Student: The target is a blue (type 1) copper domain-containing protein from Halobacteria, possibly just one domain of it: MVETRRSFLRAAGVTALAATAGCITDAAETPEFLTDGPSYDGWFENTSNFTGTLDYTGRGQVEVEVGVPGNGGHFGFGPAAIKVSPRTVVRWVWTGKGGSHDVVAVDGSFESDYHHQPGASFTHQFDEQGVHRYVCEAHAEKGMRGAVVVGH

The starting binder is a nanobody: QVQLVESGGGLVQAGDSLRLSCAASGLTFSDYAIGWFRQAPGREREFVASIDESGGTKYGTDSVKGRFAISRDNAKNTMYLQMNSLKPEDTAVYYCAALVITSRGEVHYYWGQGTQVTVSS

Folding the sequences together gives this model.
């Protein structure tokens, strides 16, 4: 039996759901939004899928989807903004939607190739504290922007 | 004033080759990431190819890789797109673009007027 993420449910598989809002016990728990996150100085002004900065500090690896709903199509990073600890590996995973996307740091510190197929991935380990802004070069004009805040 | 002027578009048959050019004035291509985008009727503009300041190239989809080649001639301040083995699905308006990232981290584009490429079967 093959379980799928998009249609859960009624099969003979395990069906226990645990929705635990706001309960943080380890790196597998739902992250909370920062209450005093960076201003980003207008970076996300036209990014319709930006809702705040999620706190993923304390995790070894965090995934960000490339090509989520937003900005008039599938032109978003999901989440758009995250905070991580130093030495965290961020793995960008393409959804296969919205055409080809890349992941390019504004300061040039990381850059992926373009991908268009679901399941393509790109990783970068973050060590330098600060705010690392990035874009999809093809869709930044539409608002396809992200940020990784590195700190404690 | 920045101007990007495309040329070399036209009507061709499937399997033909075509070379697009983009001449720039008001900016120096060697200082920019530059590239080609295309837009077919009823479709969103899509990335085709780019070449960065160091000469590194990117291509948008597997169907473009191996058929299209981007290059530039910095002495002429001109970028090229060589399009081989053209297919009807390559029919689009092709736009030259130069990307600038400001010191504040803003991403801006300079766009050409576009040149029509039509590939008949």
């Amino acid at each position: 039996m093959v379980e799928t993420r998009r249609s859960f449910l009624r099969a003979a598989g395990v069906t226990a759901l645990a929705a635990t809002a706001g309960c943080i016990t380890d790196a597998a728990e739902t992250p909370e939004f920062l209450t005093d996150g960076p201003s980003y100085d207008g970076w996300f002004e036209n990014t319709s899928n930006f809702t705040g900065t999620l706190d993923y500090t304390g995790r070894g690896q965090v995934e960000v989807e490339v090509g989520v709903p937003g900005n008039g199509g599938h032109f978003g990073f999901g989440p758009a903004a995250i905070k991580v600890s130093p030495r965290t590996v961020v793995r960008w995973v393409w959804t296969g939607k919205g055409g080809s996307h890349d992941v390019v740091a504004v300061d040039g510190s990381f850059e992926s190739d373009y991908h268009h197929q679901p399941g393509a991935s790109f990783t970068h380990q973050f060590d330098e504290q600060g705010v690392h802004r990035y874009v999809c070069e093809a869709h930044a004009e539409k608002g396809m922007r992200g940020a990784v805040v590195v700190g404690h | 004033q920045v101007q990007l002027v495309e040329s070399g578009g036209g009507l061709v048959q499937a399997g033909d080759s075509l070379r697009l050019s983009c001449a720039a004035s008001g900016l120096t291509f060697s200082d920019y990431a530059i590239g080609w985008f295309r837009q077919a009727p009823g479709r969103e503009r899509e990335f085709v190819a780019s070449i960065d300041e160091s000469g590194g190239t990117k291509y948008g989809t597997d169907s473009v890789k191996g058929r299209f080649a981007i290059s530039r001639d910095n002495a002429k301040n001109t970028m090229y797109l060589q399009m081989n083995s053209l297919k009807p699905e390559d029919t689009a308006v092709y736009y030259c673009a130069a990307l600038v990232i400001t010191s504040r981290g803003e991403v801006h584009y300079y766009w050409g007027q576009g040149t029509q490429v039509t590939v008949s079967s």

How does it sit?

Tutor: All structures and binding effects here are predictions and may be mistaken. Numbering runs sequentially along each chain. The binder's K58, in CDR2, forms salt bridges with the target's D102, E111 and E137. CDR3 lies against the target's W43, V106, E137 and E141, while framework residues F37 and F47 rest on the target's A138 and Y114, respectively.

Student: Is binding impaired by D52N?

Tutor: Not at all; it's predicted to be enhanced. In CDR2, D52 puts a negative charge near the target's E111. Asparagine is similar in size but neutral, and hydrogen-bonds to E111 as the pose shifts. Relief of repulsion probably helps. We keep D52N.

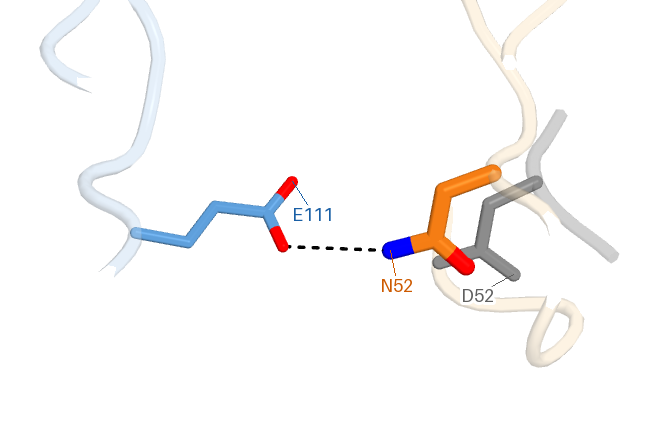
D52N beside the target's E111, with the old side chain gray, the new one orange and target residues blue. Dashes in these pictures mark polar contacts in a single prediction; the text goes by what most predictions agree on, which may be fewer bonds.

Student: Does L99W gain or lose affinity against the best design so far?

Tutor: It gains a lot of predicted affinity. In CDR3, leucine only rests against the target's E137, whereas tryptophan, with its ring NH, hydrogen-bonds to it. The binder's V107 also picks up contact with the target's V135. L99W carries forward.

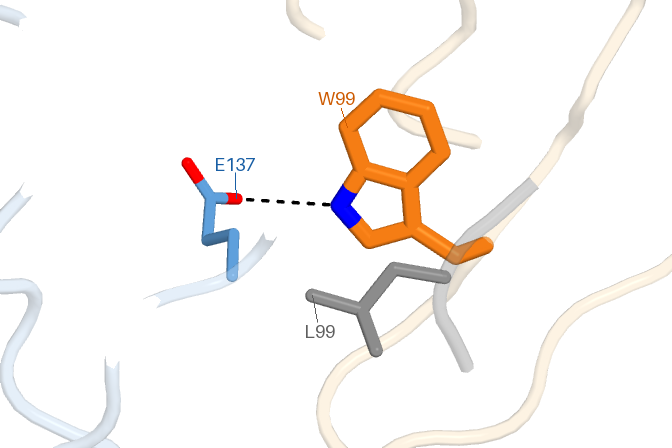
L99W with the target's E137.

Student: Would you expect K58R to help the binder engage?

Tutor: No, it should hinder engagement greatly. Arginine retains all of lysine's salt bridges and its hydrogen bond to the target's S112 backbone, though it loses packing against E111. The contacts hardly explain so large a drop; perhaps the broader tip fits poorly. K58 stays.

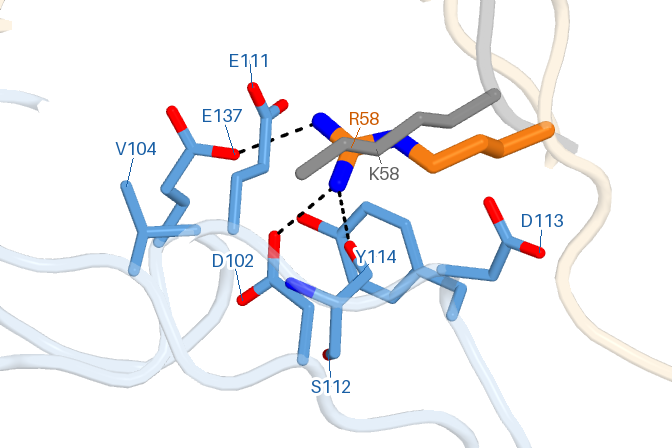
K58R among the target's D102, E111, Y114 and E137.

Student: Sort I101T with Y109N: stronger binder, weaker binder or no change?

Tutor: A much weaker binder, as modelled. Both lie in CDR3. Position 101 still touches the target's V106, and 109 keeps its contacts with E137 and E141, adding a backbone hydrogen bond to E141. But the pose shifts, and the binder loses E44's salt bridge to the target's K142, K58's packing on Y114 and G60's hydrogen bond to S100. Neither mutation can be blamed alone, and both are dropped.

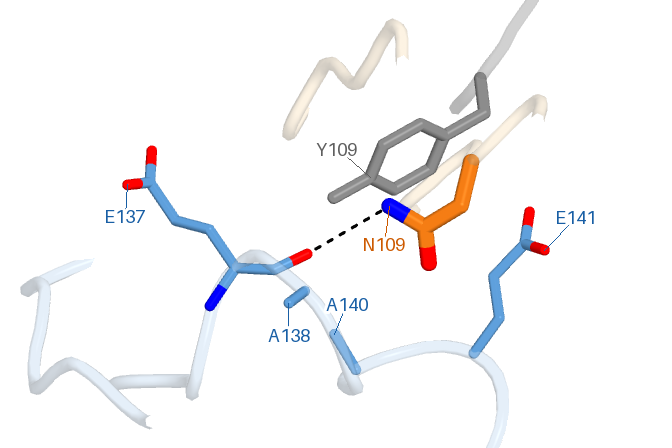
Y109N near the target's E137 and E141.

Student: Which binds more tightly, I101Y or the best design so far?

Tutor: The best design so far, by prediction. Tyrosine keeps isoleucine's contact with the target's V106, reaches V135 and hydrogen-bonds to E137. Those additions don't explain the loss, though the larger ring may be awkward to accommodate. I101 stays.

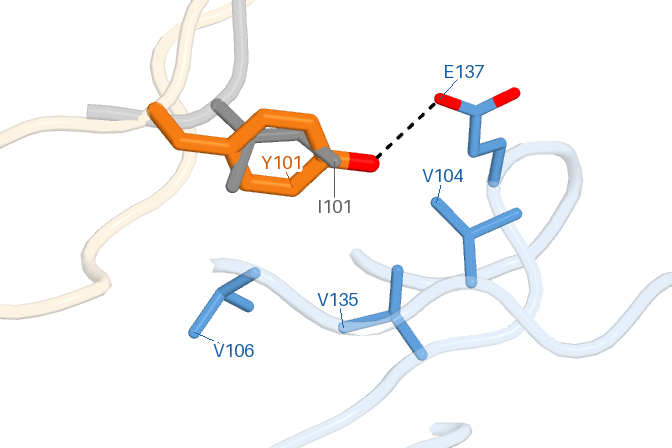
I101Y with the target's V106, V135 and E137.

Student: Is N52L predicted to give the better binder?

Tutor: No, it's predicted far worse. In this comparison both side chains only graze the target's E111, so contacts say little. Since asparagine beats both aspartate and leucine, this spot plausibly suits a neutral, polar group. We retain N52.

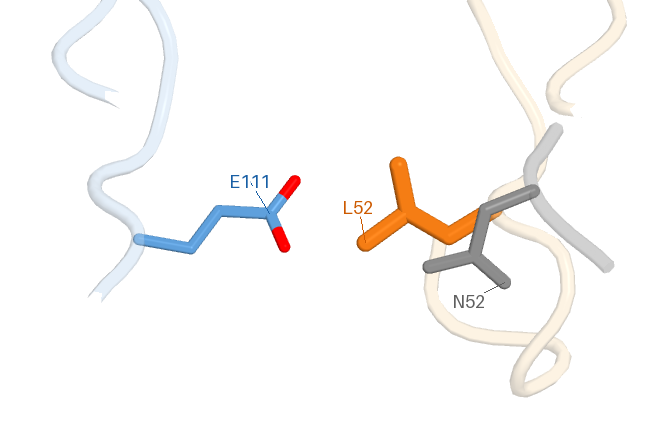
N52L beside the target's E111.

Student: Does A33K impair binding?

Tutor: No, predicted binding improves. Alanine in CDR1 has no lasting target contact. Lysine reaches the target's E111 and E137, forming salt bridges with both and lying against E137, so its charge seems to suit this acidic patch. The binder's I101 also gains contact with E137, while Y109 loses its packing on E141. A33K is kept.

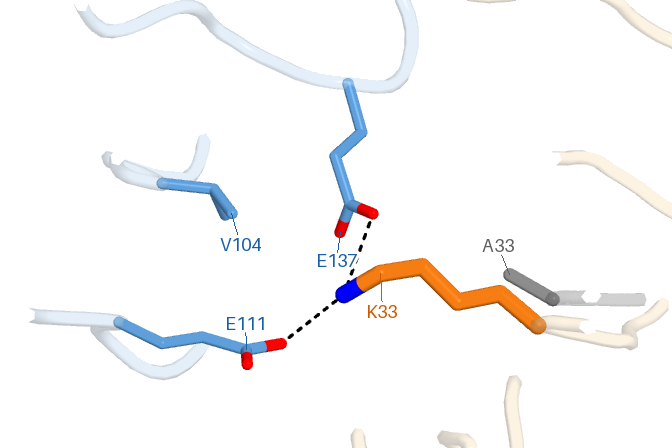
A33K with the target's V104, E111 and E137.

Student: Does V107I gain or lose affinity?

Tutor: Neither; computed affinity is about the same. This CDR3 valine now rests on the target's A140. The slightly larger isoleucine also touches E137, but the binder's I101 loses that contact, so the changes may cancel. V107 stays.

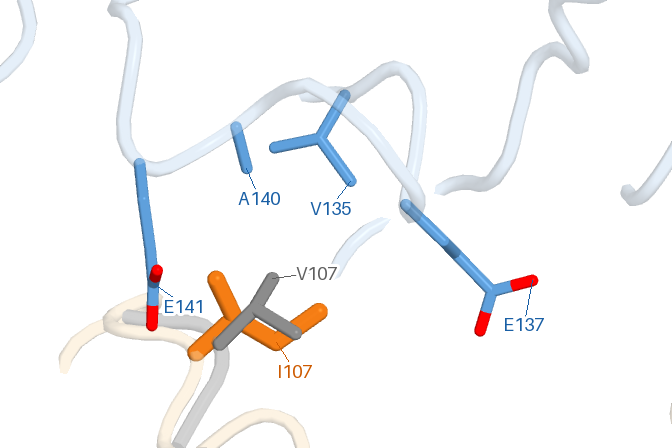
V107I near the target's E137 and A140.

Student: Would you expect K58G to help?

Tutor: No, it should hinder binding severely. Glycine gives up the salt bridges and the hydrogen bond to the target's S112, and only brushes Y114. The binder's neighboring Y59 and G60 gain backbone hydrogen bonds with the target's S100, apparently too little to compensate. We keep lysine.

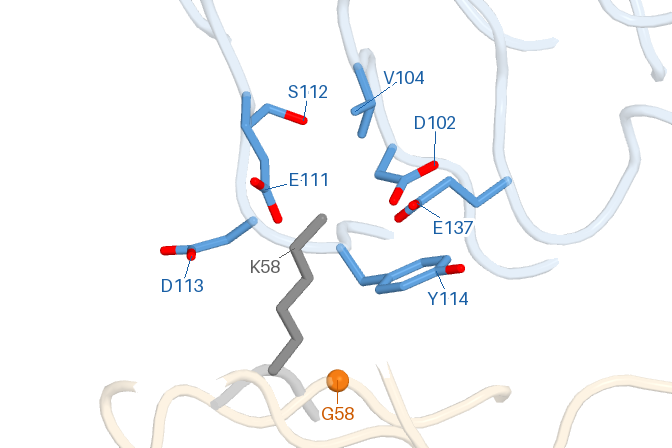
K58G among the target's D102, E111, Y114 and E137.

Student: Now that K33 is present, is K58R stronger, weaker or unchanged?

Tutor: Much weaker again, in the prediction. Arginine makes the same set of contacts as lysine, yet the binder's E44 and G60 lose their links to the target's K142 and S100. It may subtly disturb how the framework sits. Positive charge alone seems insufficient, and K58 remains.

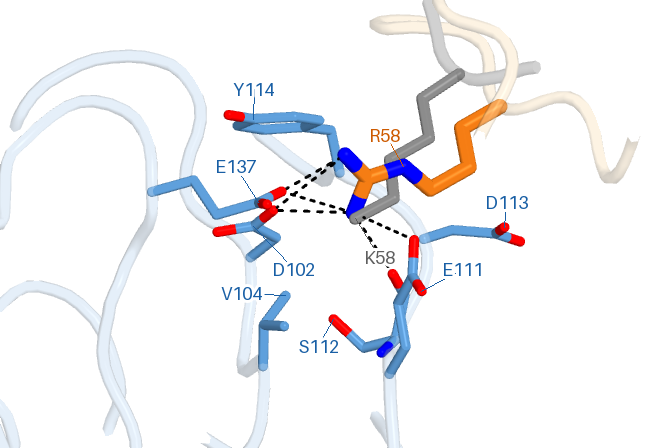
K58R with the target's D102, E111, S112 and E137.

Student: Compare K58A with the best design so far. Which binds more tightly?

Tutor: The best design so far, by a wide predicted margin. Alanine holds no consistent contact with the target, presumably leaving the acidic cluster short of a partner. It is set aside.

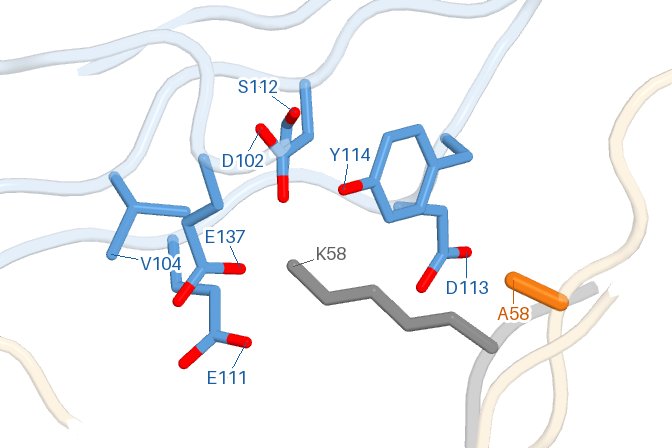
K58A amid the target's D102, E111 and E137.

Student: Is K58W with S103W predicted to be better?

Tutor: No, far worse, and the binder cannot be placed reliably, so its new contacts are unknown. The pair replaces the salt-bridging lysine and a CDR3 serine that only skims the target's V106. Losing lysine is a plausible cause, but the two effects can't be separated. Neither is kept.

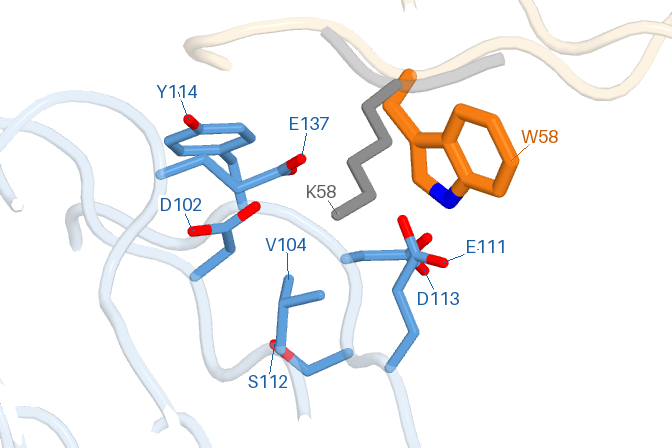
K58W, laid onto the earlier design's pose, near the target's D102, E111 and E137.

Student: Is binding impaired by E106G with Y109R?

Tutor: No, it's predicted to be enhanced. In CDR3, the binder's E106 has no stable contact, while glycine lightly touches the target's W43, V135 and A140. Arginine preserves tyrosine's hydrogen bond to the target's E137 backbone and adds packing and a salt bridge with E141. The binder's G105 gains a backbone hydrogen bond to the target's R145. Shedding an acid and adding a base both plausibly suit this surface, but the credit belongs to the pair. Both carry forward.

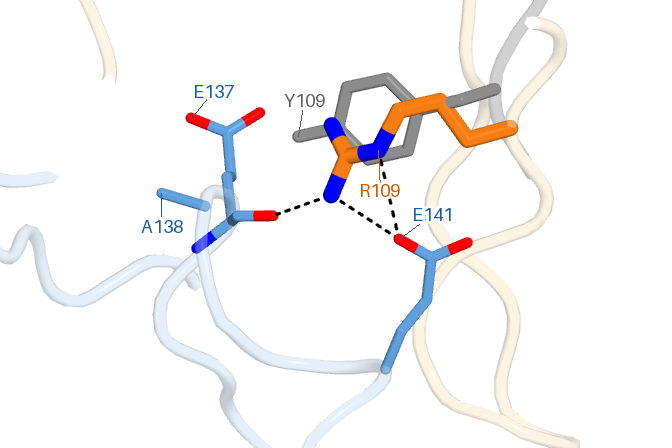
Y109R with the target's E137, A138 and E141.

Student: Does G105Y gain or lose affinity?

Tutor: Neither; modelled affinity is essentially conserved. This CDR3 position bonds to the target's R145 through its own backbone, which tyrosine can do as well, and the ring adds no contact. G105 stays.

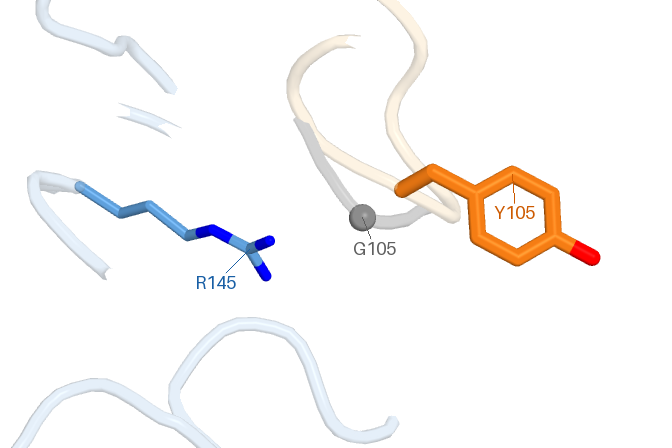
G105Y beside the target's R145.

Student: Would you expect K58Q with R109K to help?

Tutor: No, it should hinder engagement greatly. Glutamine hydrogen-bonds to the target's D113 and the Y114 backbone, but forfeits the salt bridges. Lysine at 109 keeps arginine's contacts, including the salt bridge to the target's E141, and adds a backbone hydrogen bond there. Earlier designs make position 58 the likelier cause, though R109K is never tested alone. Both are dropped.

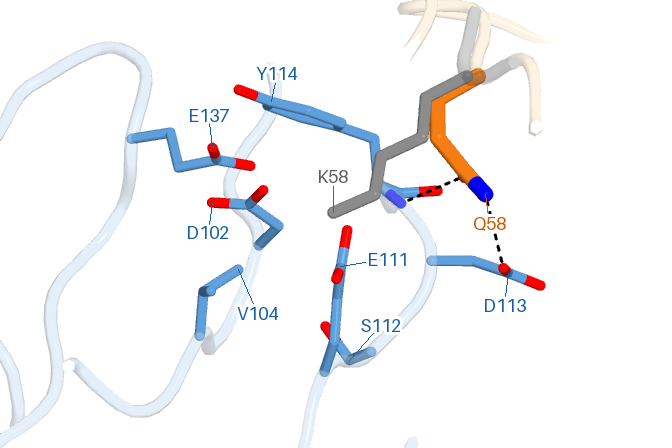
K58Q among the target's D102, E111, D113, Y114 and E137.

Student: Which design is best overall?

Tutor: The one combining A33K, D52N, L99W, E106G and Y109R. It is predicted to bind far better than the start, with a confidently modelled interface: QVQLVESGGGLVQAGDSLRLSCAASGLTFSDYKIGWFRQAPGREREFVASINESGGTKYGTDSVKGRFAISRDNAKNTMYLQMNSLKPEDTAVYYCAAWVITSRGGVHRYWGQGTQVTVSS

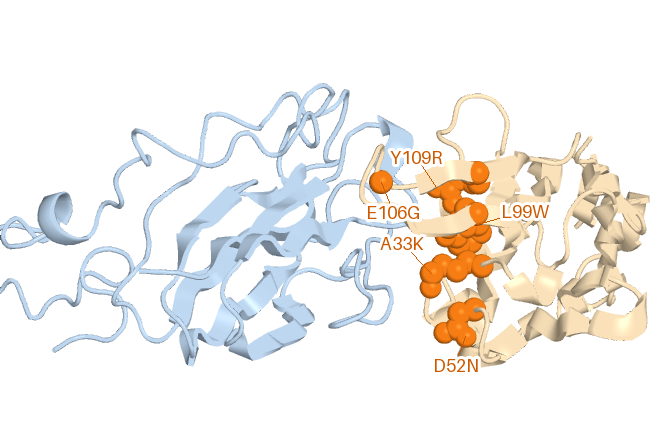
The final complex, with the target pale blue, the binder pale orange and side chains that differ from the start as orange spheres.

Student: So what does this target want from a binder?

Tutor: The predictions favor positive charges and hydrogen-bond donors facing its acidic residues. On the binder, that means lysine specifically at 58, bridging the target's D102, E111 and E137, with K33 and W99 also engaging E137. They favor neutral, polar asparagine at 52, and arginine at 109 facing the target's E141, together with glycine at 106.

The binder's I101 supplies nonpolar contact with the target's V104 and V106, while framework F37, F47 and E44 meet the target's A138, Y114 and K142, respectively. Extra bulk at binder positions 105 and 107 is tolerated without evident benefit. The predictions argue against aspartate or leucine at 52, tyrosine at 101 and, above all, replacing K58, even with arginine.